# A nanobody interface on a bacterial nucleotidyltransferase

Target, a bacterial polymerase beta nucleotidyltransferase domain-containing protein: MPRGLNVEPRHWNIIQAILMQEVPDREVRAFGSRVKASAKPHSDLDLVVMGDVALDIATQARLNDAFAESDLPWRVDVVDWATTSEAFRELIQQHTVVLQHGR

Starting nanobody (VHH): EVQLLESGGGEVQPGGSLRLSCAASGFSFEFRGMSWYRQAPGKQREWVSIISFDGITEYAESVKGRFTISRDNAKNTLYLQMSSLRAEDTAVYYCARNKPYQGGEINFDVDYWGQGTLVTVKP

The two are predicted to dock like this:
């Protein structure tokens, strides 16, 4: 389980399986409350798919659907780095945890 | 779970002021745009104001110059300062969370609503 990620180990197994299935070639990071000391037990998980090439629509839909249909007890919001503004990127980069390196 | 809990509503005389608060929990508040909406009796819910994750604000023409939206990311709280209140401002006011920011523009679509707080401007 990645250091600094505030989720239960059983939930990490679900997250990891979905990322490997749907976006195995992409680096993915967590940000927001789950990577800070302020995480609440039922807070949403914020993920960002890294890279300069946007996810195609089908891949984004499959990823969102996989998280929505999973046994995770909270929502997972997925941001695409390639389409996000520089201001939002700067906010994300303050605290991240790498969940998957890709390749 | 996401929660948006509005407070600060009540009765006020015309020309008066009220400050609404919305306590947010269950998500990373500082990464979301937030909005106020209102619904007068017998009318459709209408947009009042929006504030982006980085503090850019917009207002409905009917409230511009009288209402001020603000946020305190340290307290996970959205505010609406209302002044120069009029009878037509009487409504249930709703805190709303906008969908995640995608691309170069503010996302005006709402994905979560609070329960509302009643503001009554009496003659």
């Amino acid at each position: 389980m990645p250091r600094g990620l505030n989720v239960e180990p059983r939930h990490w197994n679900i997250i990891q399986a979905i990322l490997m299935q749907e976006v195995p070639d992409r680096e993915v990071r967590a940000f927001g409350s789950r990577v800070k000391a302020s995480a609440k037990p039922h807070s949403d998980l914020d993920l960002v798919v890294m890279g300069d090439v946007a996810l195609d629509i089908a891949t984004q839909a499959r990823l969102n659907d996989a998280f929505a249909e999973s046994d995770l007890p909270w929502r997972v919001d997925v941001v695409d780095w390639a389409t996000t503004s520089e201001a939002f990127r700067e906010l994300i980069q303050q605290h991240t945890v790498v969940l998957q390196h890709g390749r | 779970e996401v929660q948006l809990l509005e407070s600060g509503g009540g009765e006020v005389q015309p020309g008066g002021s009220l400050r609404l608060s919305c306590a947010a929990s269950g998500f990373s508040f500082e990464f979301r745009g937030m909005s106020w909406y209102r619904q007068a009796p017998g009318k459709q819910r209408e947009w009042v104001s929006i504030i982006s994750f980085d503090g850019i604000t917009e207002y409905a023409e009917s409230v511009k110059g009288r209402f001020t939206i603000s946020r305190d990311n340290a307290k996970n709280t959205l505010y609406l300062q209302m002044s120069s209140l009029r009878a037509e401002d009487t409504a249930v006011y709703y805190c709303a969370r906008n969908k995640p920011y995608q691309g170069g523009e503010i996302n005006f679509d709402v994905d979560y609503w609070g329960q509302g707080t009643l503001v009554t401007v009496k003659p």

The site on the target combined a hydrophobic helical patch (Ala87, Phe88, Leu91, Ile92), strands bearing Asp46, Asp77 and Val79, and loops that included Phe31 to Ser33, Asp44 and Arg75. All structures and binding effects described here were computed, and none was measured.

Numbering runs sequentially along each chain. Below, residues belong to the nanobody unless marked as the target's. Each step applied substitutions to the baseline, the best design up to that point, and they were carried forward only if they improved on it.

## Ser28 and the target's Gly32–Ser33 loop

Step 1 combined S28R and G103S. In CDR1, Ser28 lay against target Gly32 and hydrogen-bonded to target Ser33 and Asp46; in CDR3, Gly103 shared a backbone hydrogen bond with target Thr83. Predicted affinity went down. The variant could not be placed reliably, possibly because arginine was too long for a space suited to a small hydroxyl group.

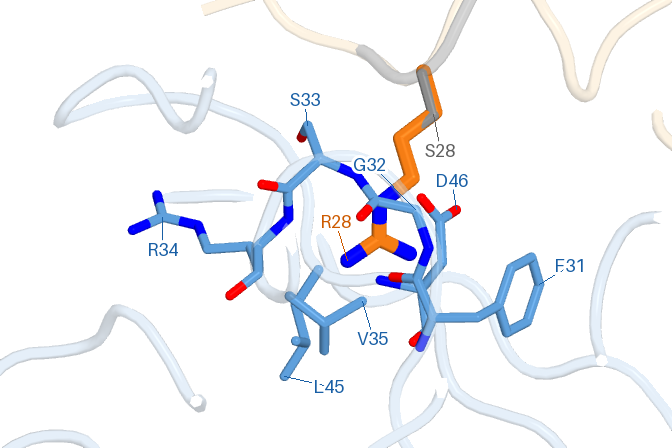
S28R laid onto the baseline pose near target Gly32, Ser33 and Asp46, with the old side chain gray, the new one orange and target residues blue. Dashes in these pictures mark polar contacts in a single prediction; the text follows the consensus of the predictions, so the two can differ.

Step 2 paired F27Y with S28T, changing a ring that grazed target Asp44 and the hydrogen-bonding serine beside it. The variant was expected to bind less tightly than the baseline, and its position was uncertain. Threonine retains a hydroxyl, but its extra methyl may have disturbed the bonding geometry. The tyrosine could also have been responsible.

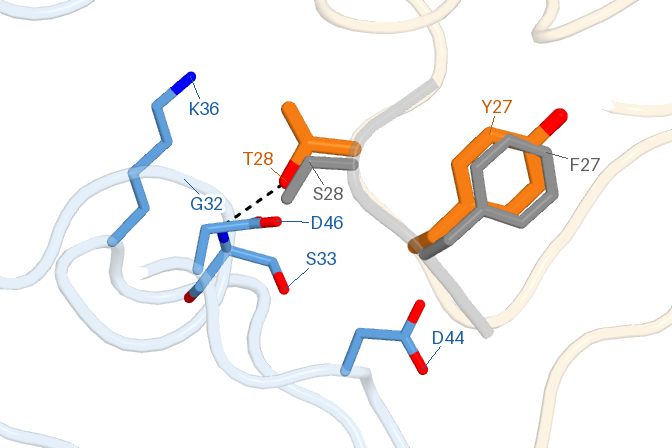
S28T and F27Y near target Gly32, Ser33, Asp44 and Asp46.

Step 3 introduced S28M at the same polar contact and G104Q at a glycine that brushed target Thr83. On this nanobody, the pair was predicted to loosen binding. No dependable complex emerged, although methionine's lack of a hydroxyl offered a plausible reason.

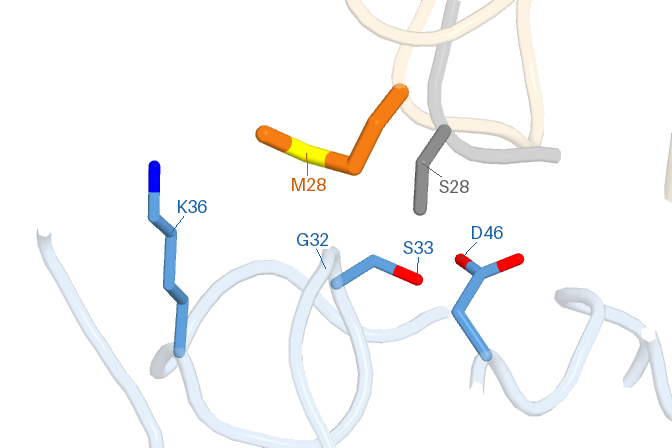
S28M beside target Gly32, Ser33 and Asp46.

Step 4 made S28Y and G103A, at the residues bonded to target Ser33 and Thr83, respectively. According to the model, they probably impaired recognition. The new contacts were unresolved, but tyrosine holds its hydroxyl far from the backbone and was unlikely to reproduce serine's bonds.

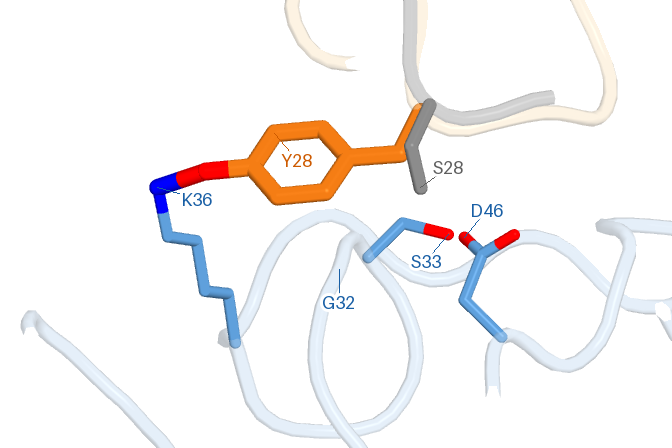
S28Y with target Gly32, Ser33, Lys36 and Asp46.

## The CDRs across the target's loops, strands and helical patch

Step 5 combined G33A and Q102S. Gly33 had no lasting target contact, while Gln102 skimmed target Val78, Val79 and Thr83. Predicted affinity stayed flat. Neither new residue engaged the target steadily, suggesting that the glutamine's light contacts had contributed little.

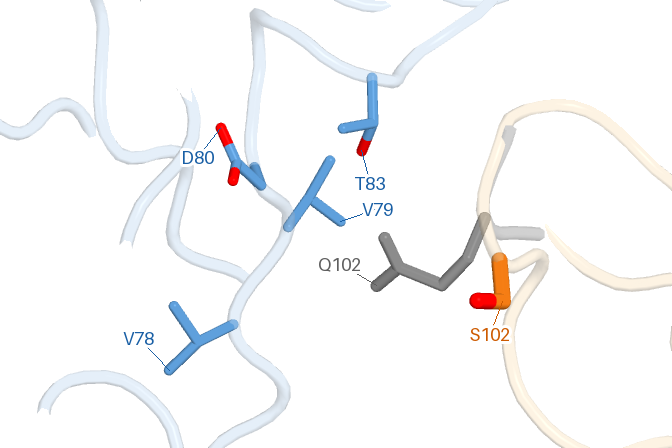
Q102S near target Val78, Val79, Asp80 and Thr83.

Step 6 made R32W and D111Y, replacing the salt-bridge partners of target Asp77 and Arg75, respectively. The variant was expected to bind about as well as the baseline. Trp32 rested on target Asp77 and Val79, and Tyr111 on target Arg75. Elsewhere, Arg97 gained a salt bridge to target Asp77, while Gln102 and Tyr112 gained hydrogen bonds to target Thr83 and Arg75. These contacts apparently offset the lost charge pairs.

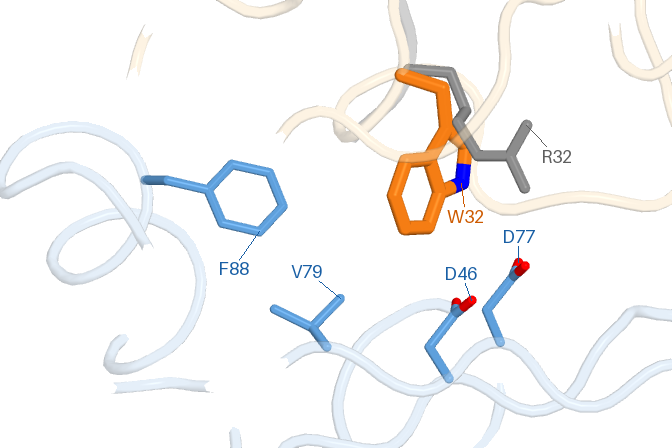
R32W among target Asp46, Asp77, Val79 and Phe88.

Step 7 introduced F27K, beside target Asp44, and F53M, whose original CDR2 ring lay on target Ala87, Phe88 and Leu91. For this pair, the prediction was looser binding, with no well-defined pose. Flexible methionine may have covered the helical patch less well than a flat ring, though its effect could not be separated from the lysine's.

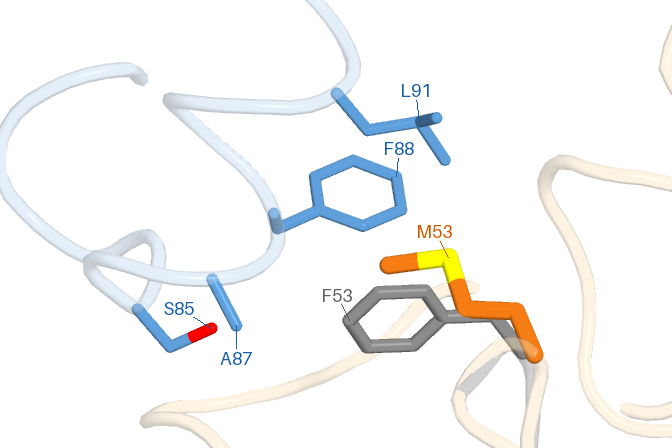
F53M laid onto the baseline pose near target Ala87, Phe88 and Leu91.

Step 8 joined F27Y to S28E, at the neighbors that met target Asp44 and Asp46. The model indicated that recognition probably suffered. It gave no trustworthy geometry, but glutamate would have brought both bulk and negative charge toward these acidic residues.

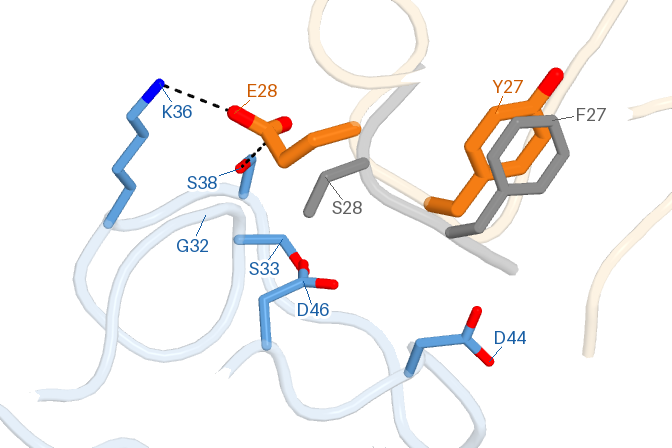
S28E and F27Y near target Ser33, Lys36, Asp44 and Asp46.

Step 9 combined S28Y, at the serine bonded to target Ser33 and Asp46, with Q102I, at the glutamine skimming target Val78 and Val79. Computed affinity fell, and the binding mode was unclear. Because S28Y had now fared poorly with different partners, it was the likelier cause.

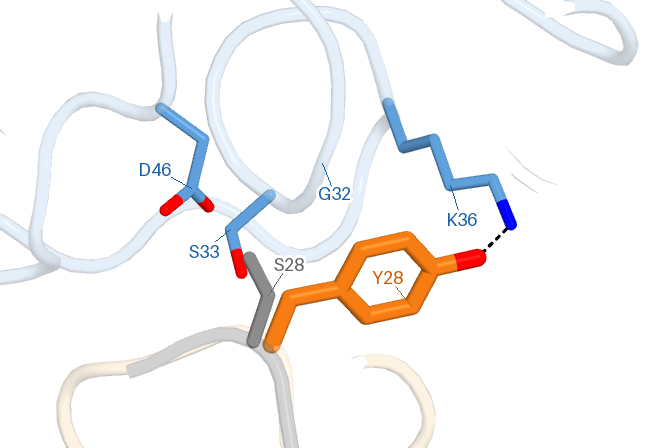
S28Y next to target Gly32, Ser33 and Asp46.

Step 10 made N107S and V110A at CDR3 positions without persistent target contacts. The variant was expected to match the baseline in binding. The smaller side chains also stayed clear of the target, which probably explained the tolerance.

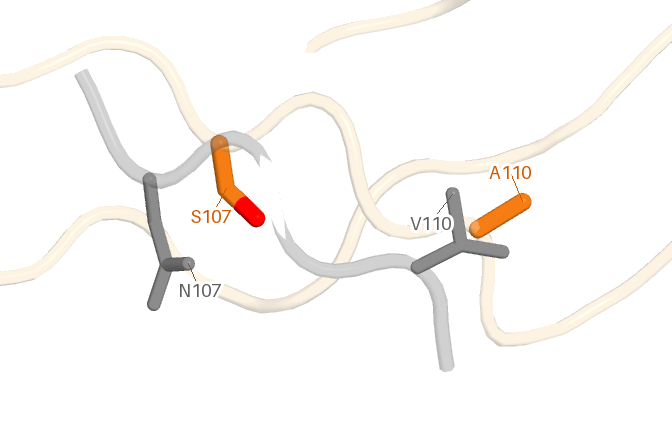
N107S and V110A, with no target residue close enough to draw.

Step 11 paired F27I, at the light contact with target Asp44, and G103V, at the backbone bond to target Thr83. Here the nanobody was predicted to bind more loosely and could not be positioned with confidence. Valine may have restricted a backbone shape available to glycine, or the Phe27 ring may have been supporting CDR1.

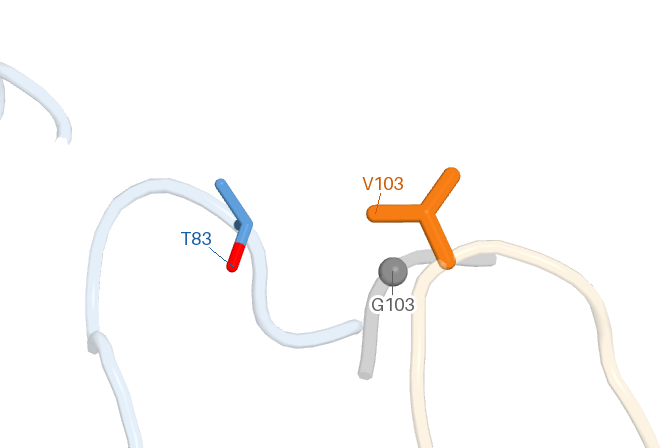
G103V beside target Thr83.

Step 12 introduced F108R and V110A, where neither original residue held on to the target. According to the model, recognition probably remained intact. Neither replacement formed a stable contact, so even the added charge seemed to matter little.

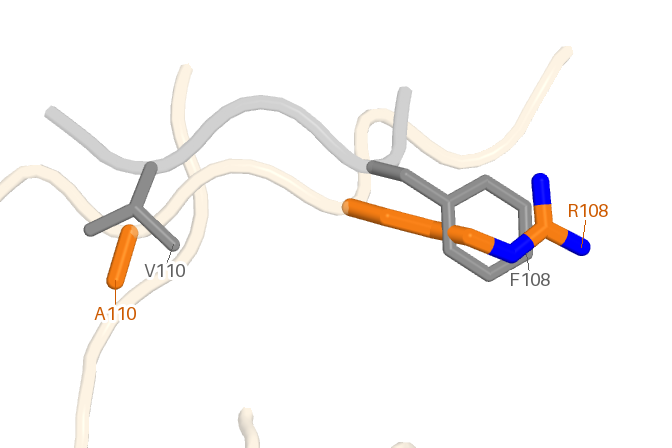
F108R and V110A, with no target residue within drawing range.

Step 13 combined S28D and F53I, altering both the hydrogen-bond partner of target Asp46 and the ring on the helical patch. Predicted affinity dropped, and no reliable arrangement was found. Repulsion between Asp28 and target Asp46 was one plausible cause, and poorer coverage by isoleucine another.

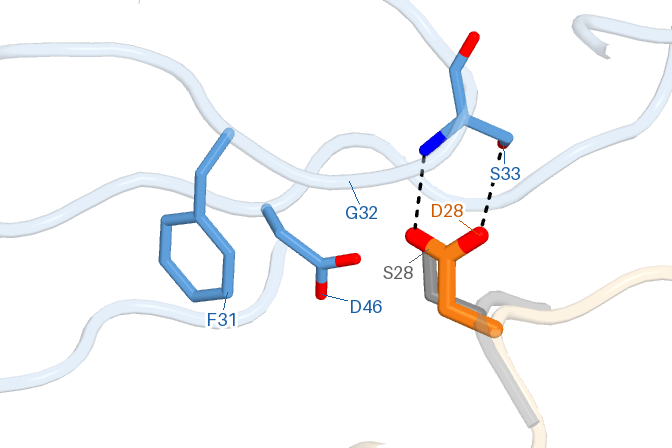
S28D near target Phe31, Gly32, Ser33 and Asp46.

Step 14 made F31W and Y101N. The nanobody's Phe31 nestled among target Phe31, Gly32, Phe88, Leu91 and Ile92, while Tyr101 touched target Phe88 and hydrogen-bonded to target Ser85. The variant was expected to bind less tightly than the baseline. Its contacts could not be assigned, but tryptophan may have overfilled the hydrophobic hollow while asparagine gave up aromatic packing.

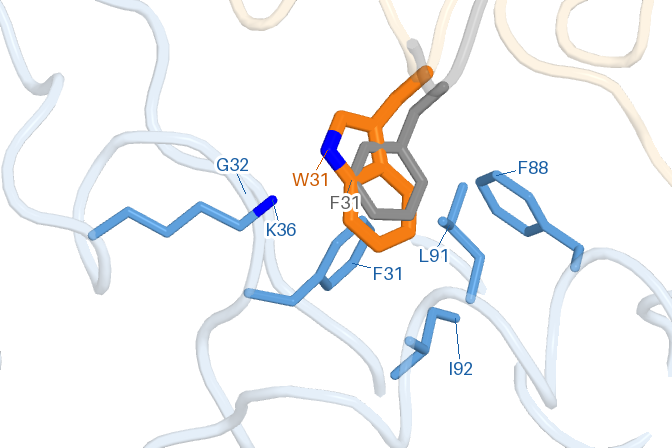
F31W among target Phe31, Gly32, Phe88, Leu91 and Ile92.

## Glu30 and the CDR3 loop

Step 15, still built on the starting design, paired E30G with Q102S. Glu30 formed a salt bridge with target Lys36, and Gln102 lightly met target Val78, Val79 and Thr83. Computed affinity held level. Gly30 grazed target Leu91, Ser102 grazed target Thr83, and Tyr101 lost its packing against target Phe88. The salt bridge appeared dispensable, as charge pairs exposed to water often are.

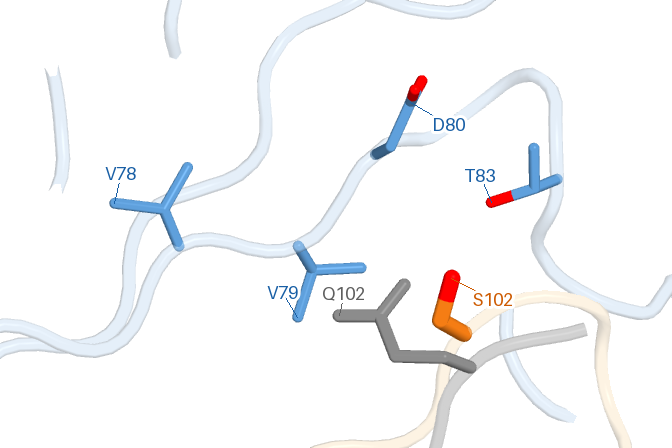
Q102S alongside target Val78, Val79, Asp80 and Thr83.

Step 16 introduced P100K and Y101T. Pro100 rested on target Asp77, and Tyr101 on target Ser85 and Phe88. On this nanobody, predicted binding was much like the baseline's. Lys100 kept the contact with target Asp77 and hydrogen-bonded to the backbone of target Val78, whereas Thr101 disengaged. New hydrogen bonds from Gln102 to target Asp80 and Thr84, and from Gly103 to target Ser85, may have helped compensate for the missing ring.

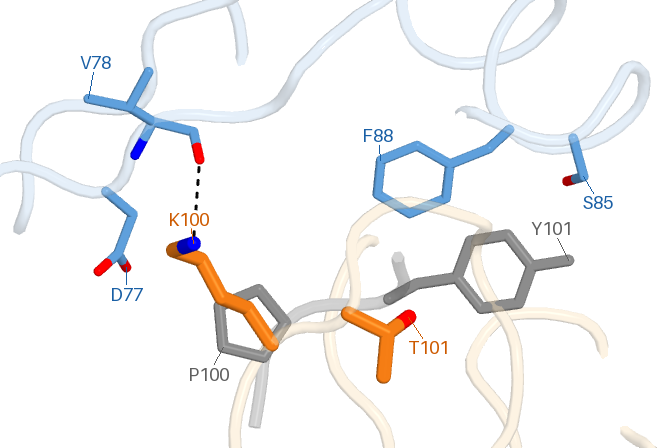
P100K and Y101T near target Asp77, Val78, Ser85 and Phe88.

Step 17 combined R97D and P100M. Arg97 formed a salt bridge with target Asp44 but lay near the like-charged target Arg75; Pro100 lay against target Asp77. According to the model, the pair probably enhanced recognition, and it became the baseline. Met100 reached target Phe88, Asp97 had no steady partner, and framework Glu1 lost its backbone bond to target His42. New hydrophobic packing may have outweighed the losses, although relief of charge repulsion could not yet be excluded.

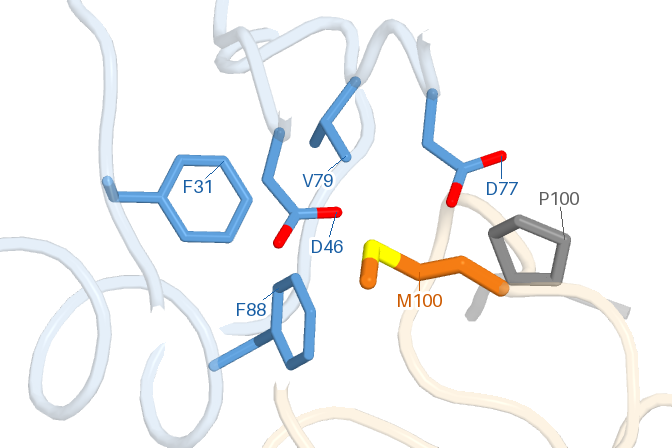
P100M among target Phe31, Asp77, Val79 and Phe88.

Step 18 applied M100P and V110A to this baseline, removing the methionine on target Phe88 and shortening a valine that had no regular contact. Predicted affinity went down. Pro100 lay on target Val79, Ala110 remained free of the target, and Asp97 gained a salt bridge to target Arg75. Since V110A had been tolerated earlier, losing the methionine was the likelier cause.

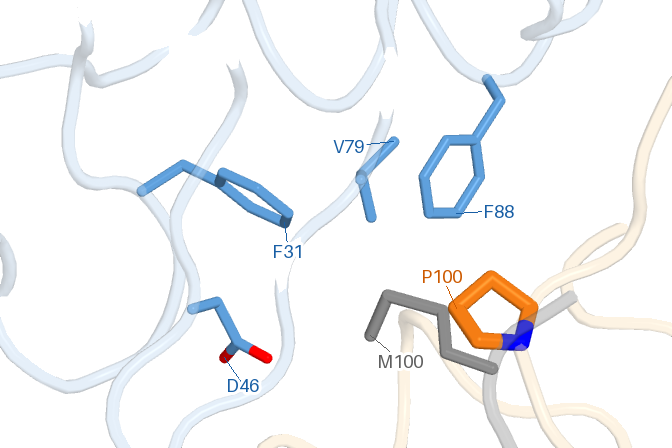
M100P near target Phe31, Asp46, Val79 and Phe88.

Step 19 kept Met100 and made D97R and F108R, at positions that both lacked steady target contacts. The variant was expected to bind far more tightly than the baseline and replaced it. Arg97 regained its salt bridge to target Asp44, despite nearby target Arg75, and Glu1 recovered its bond to target His42. Phe53 lost contact with target Leu91. Arg108 did not engage the target and had seemed neutral in step 12, so the restored Arg97 probably mattered more, though it was not tested alone.

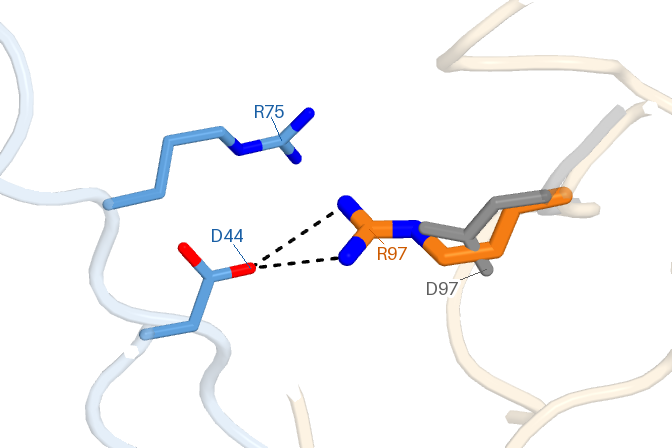
D97R with target Asp44 and Arg75.

## The interface as a whole

The best design came from step 19. It differed from the start only by P100M and F108R, yet was predicted to bind far better. Confidence in its modelled interface was moderate.

Final nanobody: EVQLLESGGGEVQPGGSLRLSCAASGFSFEFRGMSWYRQAPGKQREWVSIISFDGITEYAESVKGRFTISRDNAKNTLYLQMSSLRAEDTAVYYCARNKMYQGGEINRDVDYWGQGTLVTVKP

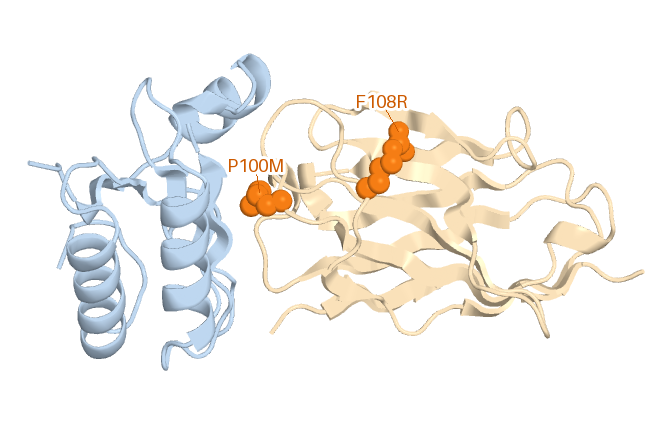
The final complex, with the target pale blue, the nanobody pale orange and side chains that differ from the start as orange spheres.

The predictions favored hydrophobic side chains gathered around target Phe88: phenylalanine at nanobody positions 31 and 53, and a flexible methionine at 100, which in the final model spanned target Asp77, Val79 and Phe88. Beside this cluster, they favored a small hydrogen-bonding serine at 28 and, with Met100 present, arginine at 97 facing target Asp44.

Every variant that replaced Ser28, Phe27, Phe31, Phe53 or Gly103 had weaker predicted binding, although paired substitutions left individual blame uncertain. The results thus argued against bulk or charge at 28, changes to those rings, and a side chain at 103. There was more freedom at 33, 102, 107, 108 and 110. Glu30 also appeared replaceable, as did Arg32, Tyr101 and Asp111 when other contacts formed in compensation.